# Designing a minibinder against Altered inheritance of mitochondria protein 5

The target is Altered inheritance of mitochondria protein 5, mitochondrial, from Mycoplasma haemofelis.

Target sequence: MDSSTVINSLFGILGAGAIGSTSFMGYTFFKEMHKTEEYRRSLLSVAELLAKDKTKVLLNRSDGIAHQDWKTAWNHYREKNNSVSKAGEDPLKVTNFVSKKGEESVLEDFLNRCDLESKRWVSSDKDTPYINVFKWCTKDKK

Starting binder: NPLAVRGARWFKRSFKKIRKIIREAADDEAADNDAVDRLVLRKKRRLKRIFKRMMKLLMAGKDAELKAYIDAVEAAD

A model of the two together, with the target as the first chain:
Amino acid sequence: MDSSTVINSLFGILGAGAIGSTSFMGYTFFKEMHKTEEYRRSLLSVAELLAKDKTKVLLNRSDGIAHQDWKTAWNHYREKNNSVSKAGEDPLKVTNFVSKKGEESVLEDFLNRCDLESKRWVSSDKDTPYINVFKWCTKDKK
Amino acid sequence: NPLAVRGARWFKRSFKKIRKIIREAADDEAADNDAVDRLVLRKKRRLKRIFKRMMKLLMAGKDAELKAYIDAVEAAD
């Protein structure tokens, strides 16, 4: 029996005064439950939101560090963020980025950070995790 | 009935806490979002059980029992 059916049944049994109290608490409970469910539905993972994009596709973590797509992305990332001089200040916070940014060899943590950021919840394509994954962890769709 | 108002306010606070858990998980780089979804589901199920019991007591006019139950629920917070 849903909440509307329960409330309507109560009108027939309890009378207006008792129904007022049950309706108030019932209304509050279901209103708050609905707000909570709407908020949760408004959140997608970065990967889920990115899947709607017509121009980019998320790089596949399982392709591994030897894959050309990851080599291209790593070189783009290290080149564009070469000025970063403090640990944790690059966009994806790749472990040892400052000491390793000069190396063409793809850091496995770069792939890991892309994968982890792609799993974060966001509310829109304006949220930082989405912007970073879109910019650094994708390739063009063919 | 003032007990219905107390119950309603308790539910409002309780759902706000759940929304806070969701918001904090969305902000946390290290959050395990599947675990957060399981936690949220568990908390929602508890709130549904409490709601059924409070409604039963309220509909039956058992104000002393309802007060004791609300007191217990608030104390467990």
């Amino acid at each position: 029996m849903d909440s509307s059916t329960v409330i309507n049944s109560l009108f027939g049994i309890l009378g207006a005064g008792a129904i007022g109290s049950t309706s108030f608490m019932g209304y509050t409970f279901f209103k708050e439950m609905h707000k909570t469910e709407e908020y949760r539905r408004s959140l997608l993972s970065v990967a889920e939101l990115l899947a709607k994009d017509k121009t980019k596709v998320l790089l596949n973590r399982s392709d591994g560090i030897a894959h050309q797509d990851w080599k291209t992305a790593w070189n783009h990332y290290r080149e564009k963020n070469n000025s970063v001089s403090k640990a944790g200040e690059d966009p994806l916070k790749v472990t040892n980025f400052v000491s390793k940014k000069g190396e063409e060899s793809v850091l496995e943590d770069f792939l890991n950070r892309c994968d982890l950021e792609s799993k974060r919840w966001v509310s829109s394509d304006k949220d930082t995790p989405y912007i970073n994954v879109f910019k650094w962890c994708t390739k063009d769709k063919k | 009935n003032p007990l219905a108002v107390r119950g309603a306010r308790w539910f409002k606070r309780s759902f706000k806490k759940i929304r806070k858990i969701i918001r904090e998980a969305a902000d946390d780089e290290a959050a395990d979002n599947d675990a957060v979804d399981r936690l949220v589901l568990r908390k929602k199920r508890r709130l549904k059980r409490i709601f059924k019991r409070m409604m039963k007591l309220l509909m039956a006019g058992k104000d002393a029992e309802l007060k004791a139950y609300i007191d217990a629920v608030e104390a467990a917070d």

Every structure here, and every gain, loss or tie in binding, is computed rather than measured.

## The central face and the loop after helix 1

Step 1. Binder Phe15 lies against target Phe29, Glu32 and Met33, and binder Phe51 against target Gly26, Phe29 and Phe30. What's the verdict on Phe15Ile + Phe51Gln?

Prediction: Neutral, so the starting design remains the parent, the best design so far. Ile15 keeps the same partners, while Gln51 keeps only target Phe29. Neither ring seems indispensable here.

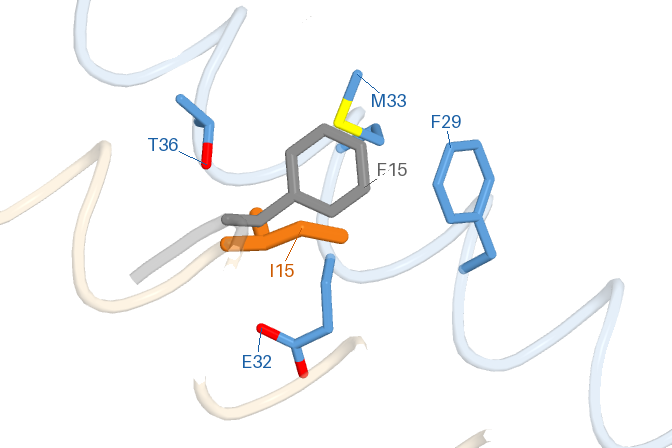
Phe15Ile beside target Phe29, Glu32, Met33 and Thr36, with the old side chain gray, the new one orange and the target blue. These views use one predicted model apiece and draw its polar contacts as dashes; the text follows the consensus of the predictions, so the two can differ.

Step 2. Binder Arg19 forms a salt bridge with target Glu32 and a hydrogen bond with target Thr36. Binder Leu47 grazes target Phe29 beside binder Phe51, and binder Met59 meets target Leu10 and Leu14. How does binding shift, if at all, with Arg19Glu + Leu47Met + Phe51Ala + Met59Gln?

Prediction: It hardly shifts, and the parent stays. Glu19 touches only target Tyr39, but new packing elsewhere on target Met25 and Thr28 may offset the losses.

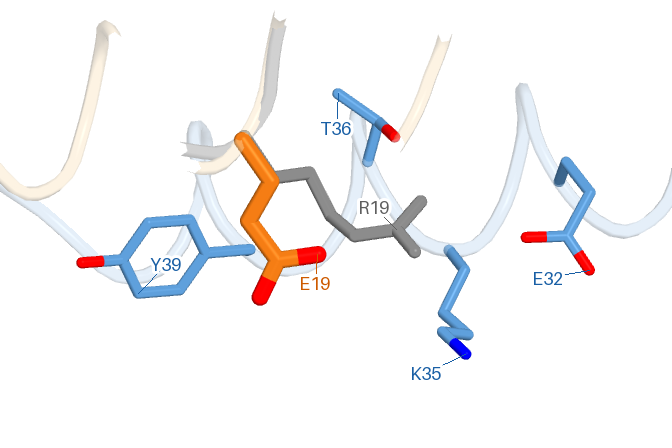
Arg19Glu with target Glu32, Lys35, Thr36 and Tyr39.

Step 3. Binder Glu29, in the loop, pairs with target Lys93 and Arg113 but sits near target Glu117. Binder Asn33 hydrogen-bonds to the target Lys119 backbone, binder Met59 meets target Leu10 and Leu14, and binder Asp71 has no steady contact. Does Glu29Pro + Asn33Val + Met59Arg + Asp71Glu outperform the parent?

Prediction: It does, and becomes the parent. Those contacts go, leaving Pro29 on target Arg120 and Val33 on target Trp121. A stiffer loop, less charge repulsion or nonpolar packing could each help, but no substitution is isolated.

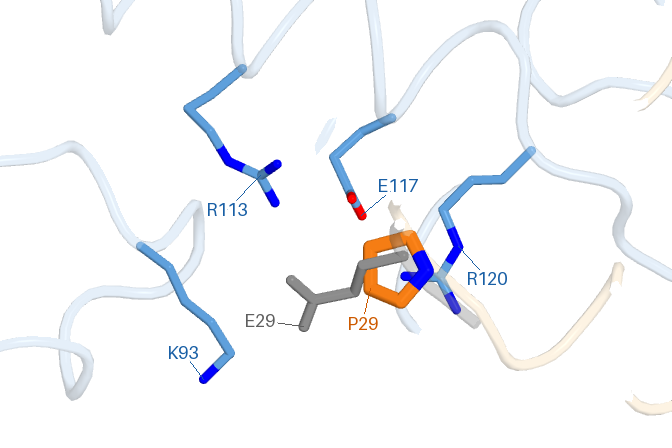
Glu29Pro with target Lys93, Arg113, Glu117 and Arg120.

## Along both binding helices

Step 4. Binder Ala8 rests on target Phe24 and Thr28, and binder Asp27 brushes target Arg120. Would I regret ordering Ala8Ser + Asp27Glu?

Prediction: No, modelled binding improves, and both are carried forward. Each keeps its partners, so local contacts do not explain the gain. Elsewhere, binder Lys44 regains a salt bridge with target Glu37.

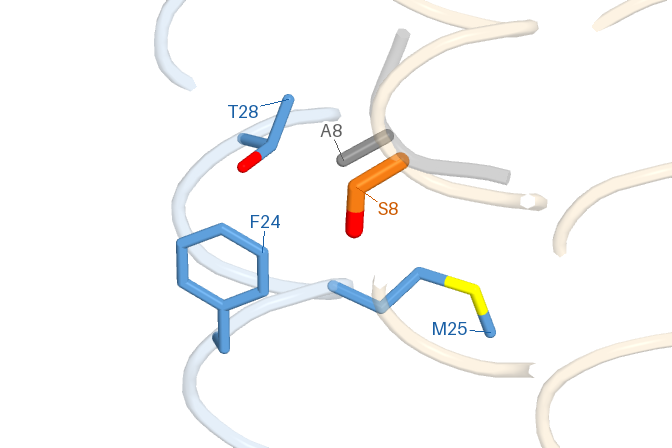
Ala8Ser with target Phe24, Met25 and Thr28.

Step 5. Binder Ser8, Val33, Lys44 and Phe51 meet target Phe24, Trp121, Glu37 and Phe29, respectively. What's the verdict on Ser8Ala + Val33Asn + Lys44Ile + Phe51Tyr?

Prediction: Unfavourable, with weaker binding expected. Tyr51 keeps the old ring's partners, while Ile44 trades the salt bridge for packing on target Phe11. That trade may matter, as may the two reversions.

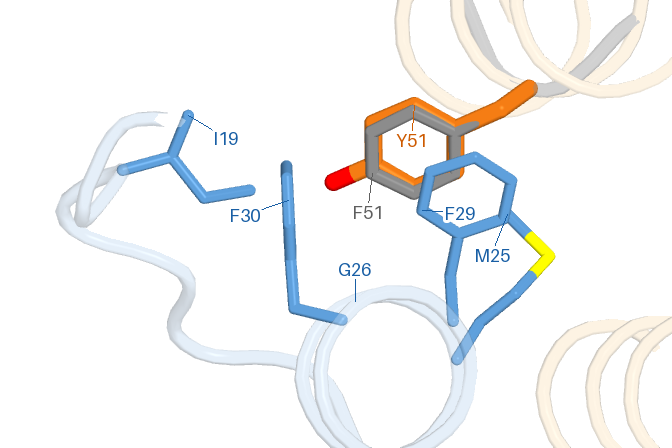
Phe51Tyr near target Gly26, Phe29 and Phe30, with the parent laid onto the new pose.

Step 6. The binder's Asn1 backbone hydrogen-bonds to target Ser21, and its Lys12, Lys44 and Lys48 meet target Glu32, Glu37 and Met33, respectively. Which way, if any, does Asn1Tyr + Lys12Asn + Lys44Tyr + Lys48Val move binding?

Prediction: Sharply downward, with no reliable placement on the target. Removing three lysines plausibly spoils the charge match with the target's glutamates.

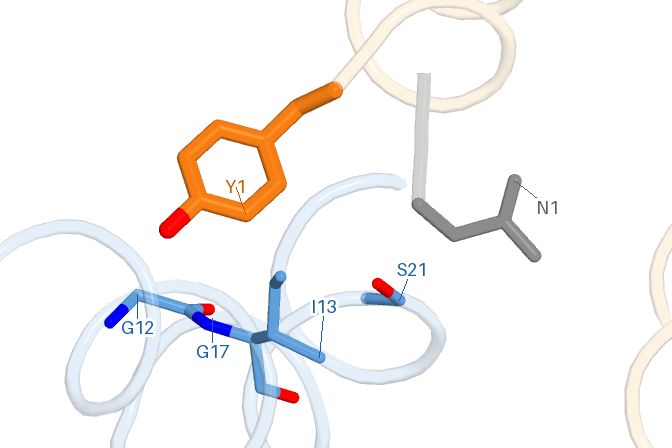
Asn1Tyr laid onto the parent's pose, near target Ile13, Gly17 and Ser21.

Step 7. Binder Ser8 touches target Phe24 and Thr28, and binder Val33 touches target Trp121. Does Ser8Ala + Val33Pro beat the parent?

Prediction: No, it falls far short. Both positions keep their partners, though binder Ile18 leaves target Thr36. Proline lacks a backbone NH and may disturb helix 2, but losing Ser8 could also contribute.

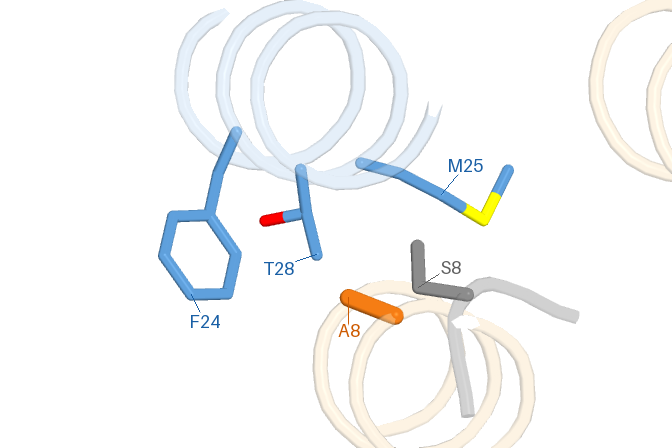
Ser8Ala with target Phe24, Met25 and Thr28.

Step 8. Binder Ala25 sits against target Trp121, and binder Met55 against target Thr22 and Met25. Binder Leu47 and Arg59 make only glancing contacts. Would I regret ordering Ala25Arg + Leu47Asn + Met55Arg + Arg59Lys?

Prediction: Probably, since computed binding is much worse and the pose is uncertain. Long, charged arginines may fit poorly where nonpolar side chains were packed.

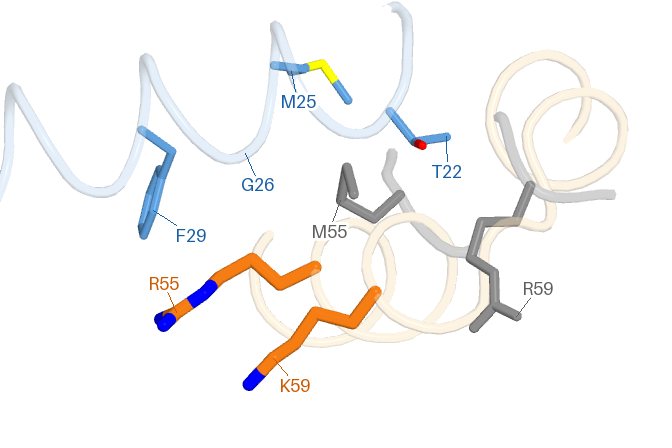
Met55Arg + Arg59Lys laid onto the parent's pose, near target Thr22 and Met25.

Step 9. Binder Val5 grazes target Phe24, which binder Ser8 also touches. Binder Ala26 and Phe51 meet target Trp121 and Phe29, respectively. What's the verdict on Val5Phe + Ser8Asn + Ala26Gly + Phe51Val?

Prediction: Strongly unfavourable, with no dependable complex to inspect. Glycine, asparagine and valine are all poor helix formers, so the fold may suffer.

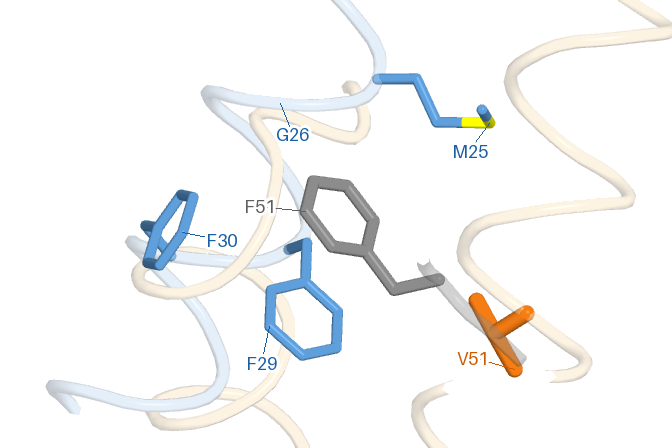
Phe51Val laid onto the parent's pose, near target Gly26, Phe29 and Phe30.

## Around target Trp121 and Met25

Step 10. Binder Ala25 meets target Trp121, and binder Met55 covers target Thr22 and Met25. How does binding respond to Ala25Ser + Met55His?

Prediction: It drops steeply. Ser25 gains a backbone hydrogen bond with target Trp121, but binder Ile22 loses that residue and His55 only skims its partners. The added polar contact apparently cannot replace the packing.

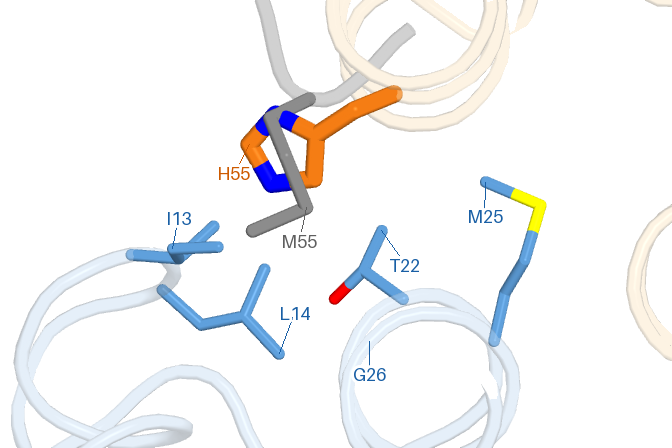
Met55His with target Thr22, Met25 and Gly26.

Step 11. Binder Phe11 lies across target Met25 and Phe29, while binder Asp37 pairs with target Arg40 and touches target Trp121. Does Phe11Ile + Asp37Met outperform the parent?

Prediction: No, it underperforms badly and finds no convincing pose. Losing the ring, the salt bridge or both could be responsible.

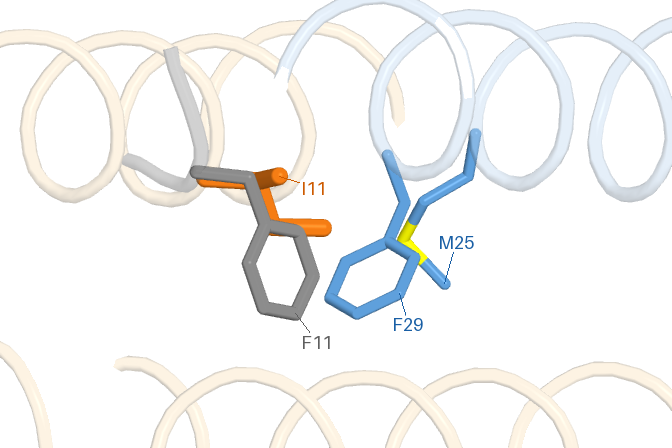
Phe11Ile laid onto the parent's pose, near target Met25 and Phe29.

Step 12. Binder Val36 leans on target Trp121, and binder Phe51 on target Gly26, Phe29 and Phe30. Is Val36Glu + Phe51Tyr an order I'd regret?

Prediction: Probably, as expected binding is far weaker and the placement unresolved. Tyr51 kept its contacts in step 5, so suspicion falls on the new charge beside the tryptophan.

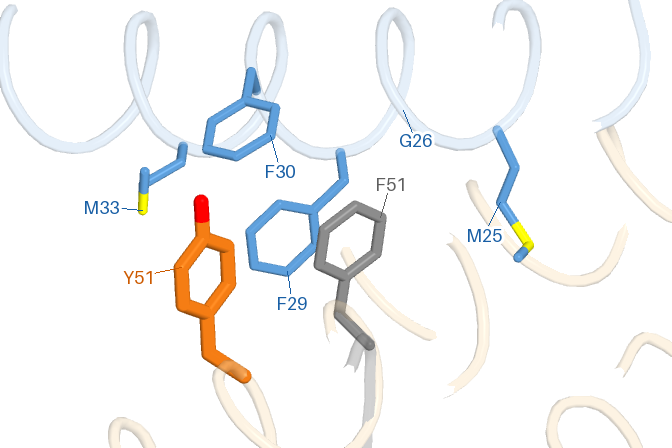
Phe51Tyr laid onto the parent's pose, near target Phe29, Phe30 and Met33.

Step 13. Binder Val5 skims target Phe24, binder Ile18 meets target Thr36, and binder Ala26 and Val33 touch target Trp121. What's the verdict on Val5Phe + Ile18Val + Ala26Ser + Val33Asn?

Prediction: Very unfavourable. All four keep their partners, and Asn33 hydrogen-bonds to the target Lys119 backbone, so the contacts leave the drop unexplained.

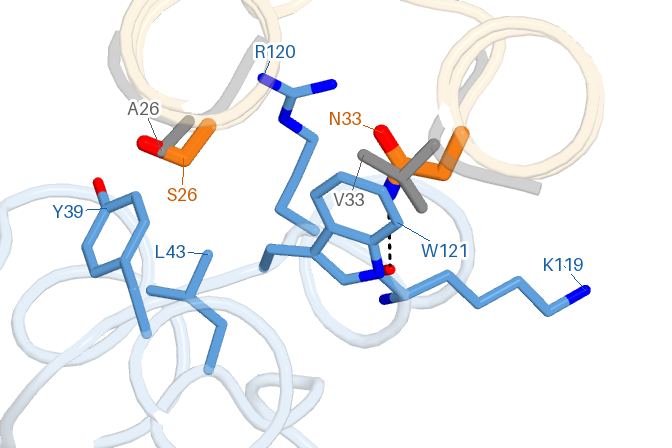
Ala26Ser + Val33Asn with target Tyr39, Lys119 and Trp121.

## Target Phe29 and the flanking contacts

Step 14. Binder Ser8, Phe11 and Pro29 touch target Phe24, Phe29 and Arg120, respectively, while binder Trp10 has no steady partner. Does binding shift with Ser8Ala + Trp10Tyr + Phe11Leu + Pro29Glu?

Prediction: It shifts far downward, and no trustworthy pose emerges. As in step 11, losing the Phe11 ring may hurt, though two inherited substitutions are also undone.

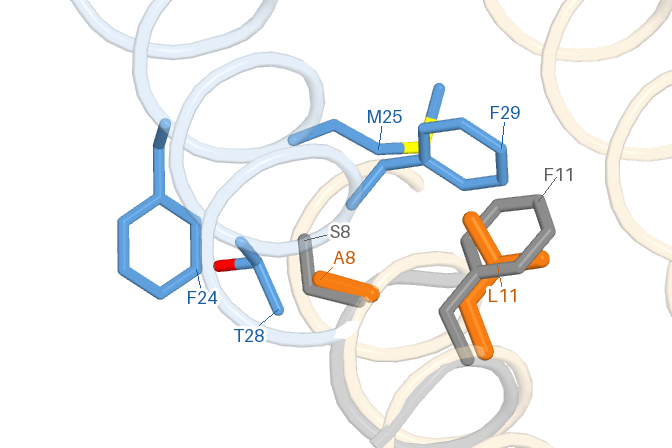
Ser8Ala + Phe11Leu laid onto the parent's pose, near target Phe24, Met25, Thr28 and Phe29.

Step 15. Binder Val33 rests on target Trp121, and binder Phe51 on target Gly26, Phe29 and Phe30. Is Val33Ser + Phe51Gly better than the parent?

Prediction: No, it is far worse. Ser33 adds a hydrogen bond to the target Lys119 backbone, but Gly51 makes no lasting contact. Glutamine and alanine still reached target Phe29, so glycine may remove too much, besides loosening the helix.

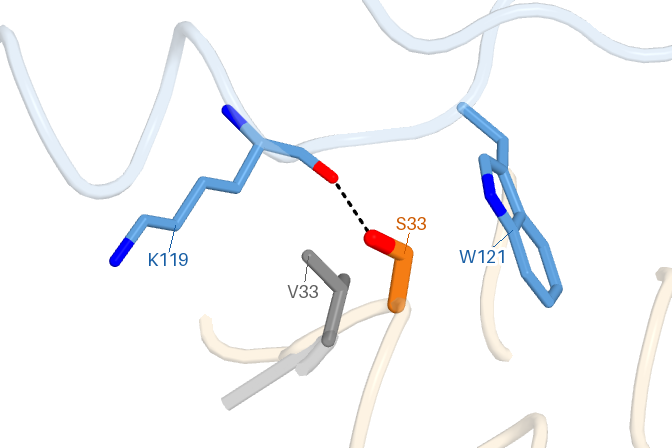
Val33Ser with target Lys119 and Trp121.

Step 16. Binder Phe11 and, faintly, Leu47 touch target Phe29. Binder Arg19 bonds with target Glu32 and Thr36, and binder Arg23 lies on target Tyr39. Would I regret Phe11Tyr + Arg19Lys + Arg23Pro + Leu47Val?

Prediction: Probably, because modelled binding falls sharply and no pose is secure. Proline inside helix 1 is a likely cause, though it is not tested alone.

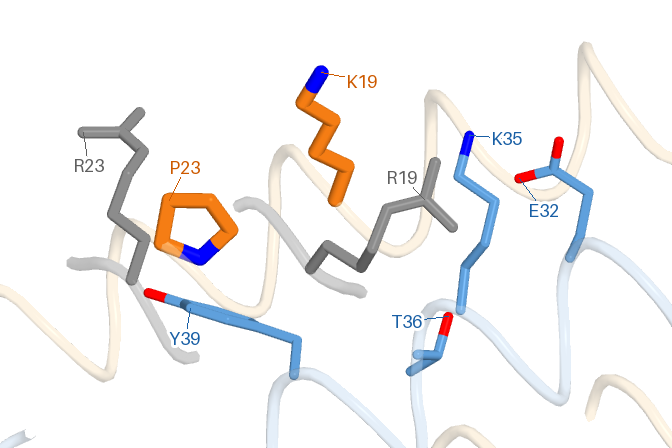
Arg19Lys + Arg23Pro laid onto the parent's pose, near target Glu32, Thr36 and Tyr39.

Step 17. Binder Phe15 spans target Phe29, Glu32 and Met33, and binder Asp28 grazes target Arg120. What's the verdict on Phe15His + Asp28Gln?

Prediction: Strongly unfavourable. His15 hydrogen-bonds to target Thr36 but leaves target Phe29, which isoleucine retained in step 1, suggesting a preference for nonpolar side chains. Binder Gln28 and Pro29 also lose touch with target Arg120.

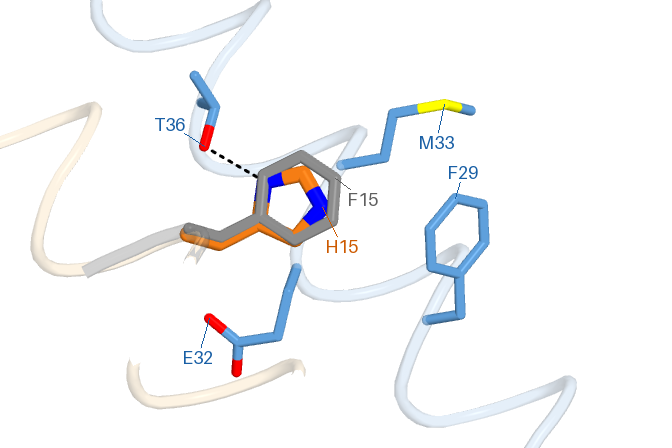
Phe15His with target Phe29, Glu32, Met33 and Thr36.

Step 18. Binder Ile18 meets target Thr36, and binder Phe51 meets target Gly26, Phe29 and Phe30. How does binding shift, if at all, with Ile18Tyr + Phe51Val?

Prediction: It shifts downward. Tyr18 only brushes target Thr36 and Val51 keeps just target Phe29, so thinner packing at either site may be the cause.

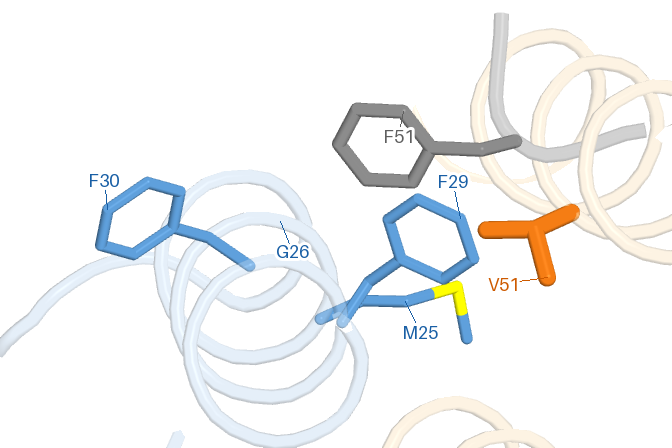
Phe51Val with target Met25, Gly26, Phe29 and Phe30.

## The whole interface

The best design comes from step 4 and carries Ala8Ser + Asp27Glu + Glu29Pro + Asn33Val + Met59Arg + Asp71Glu. It is predicted to bind far better than the start, with a confidently modelled interface.

Final binder: NPLAVRGSRWFKRSFKKIRKIIREAAEDPAADVDAVDRLVLRKKRRLKRIFKRMMKLLRAGKDAELKAYIEAVEAAD

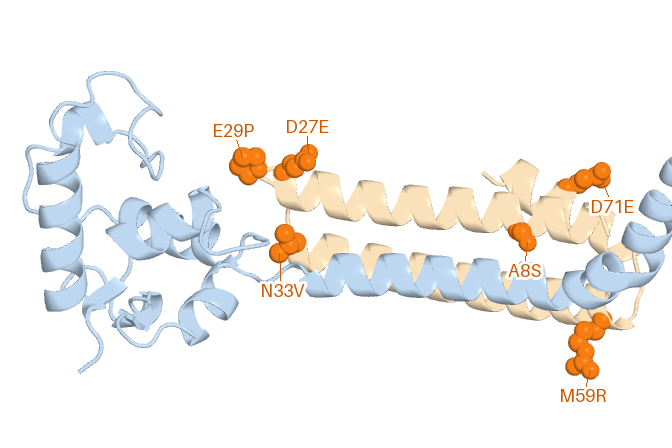
The final complex, with the target pale blue, the binder pale orange and side chains that differ from the start as orange spheres.

The predictions favour two mainly nonpolar patches, although grouped substitutions make each position's preference an inference. Around target Met25 and Phe29, they favour binder Phe11 and hydrophobic side chains at 15 and 55, with some latitude at 51. Around target Trp121, they favour small binder Ala25 and Ala26 and nonpolar Val33 and Val36, with Pro29 in the adjoining loop.

The favoured design also keeps binder Ser8 and the salt bridges from binder Asp37 and Lys44 to target Arg40 and Glu37. The predictions argue against introducing proline or glycine into the helices, placing charges at the nonpolar packing positions, and giving up packing to gain a hydrogen bond.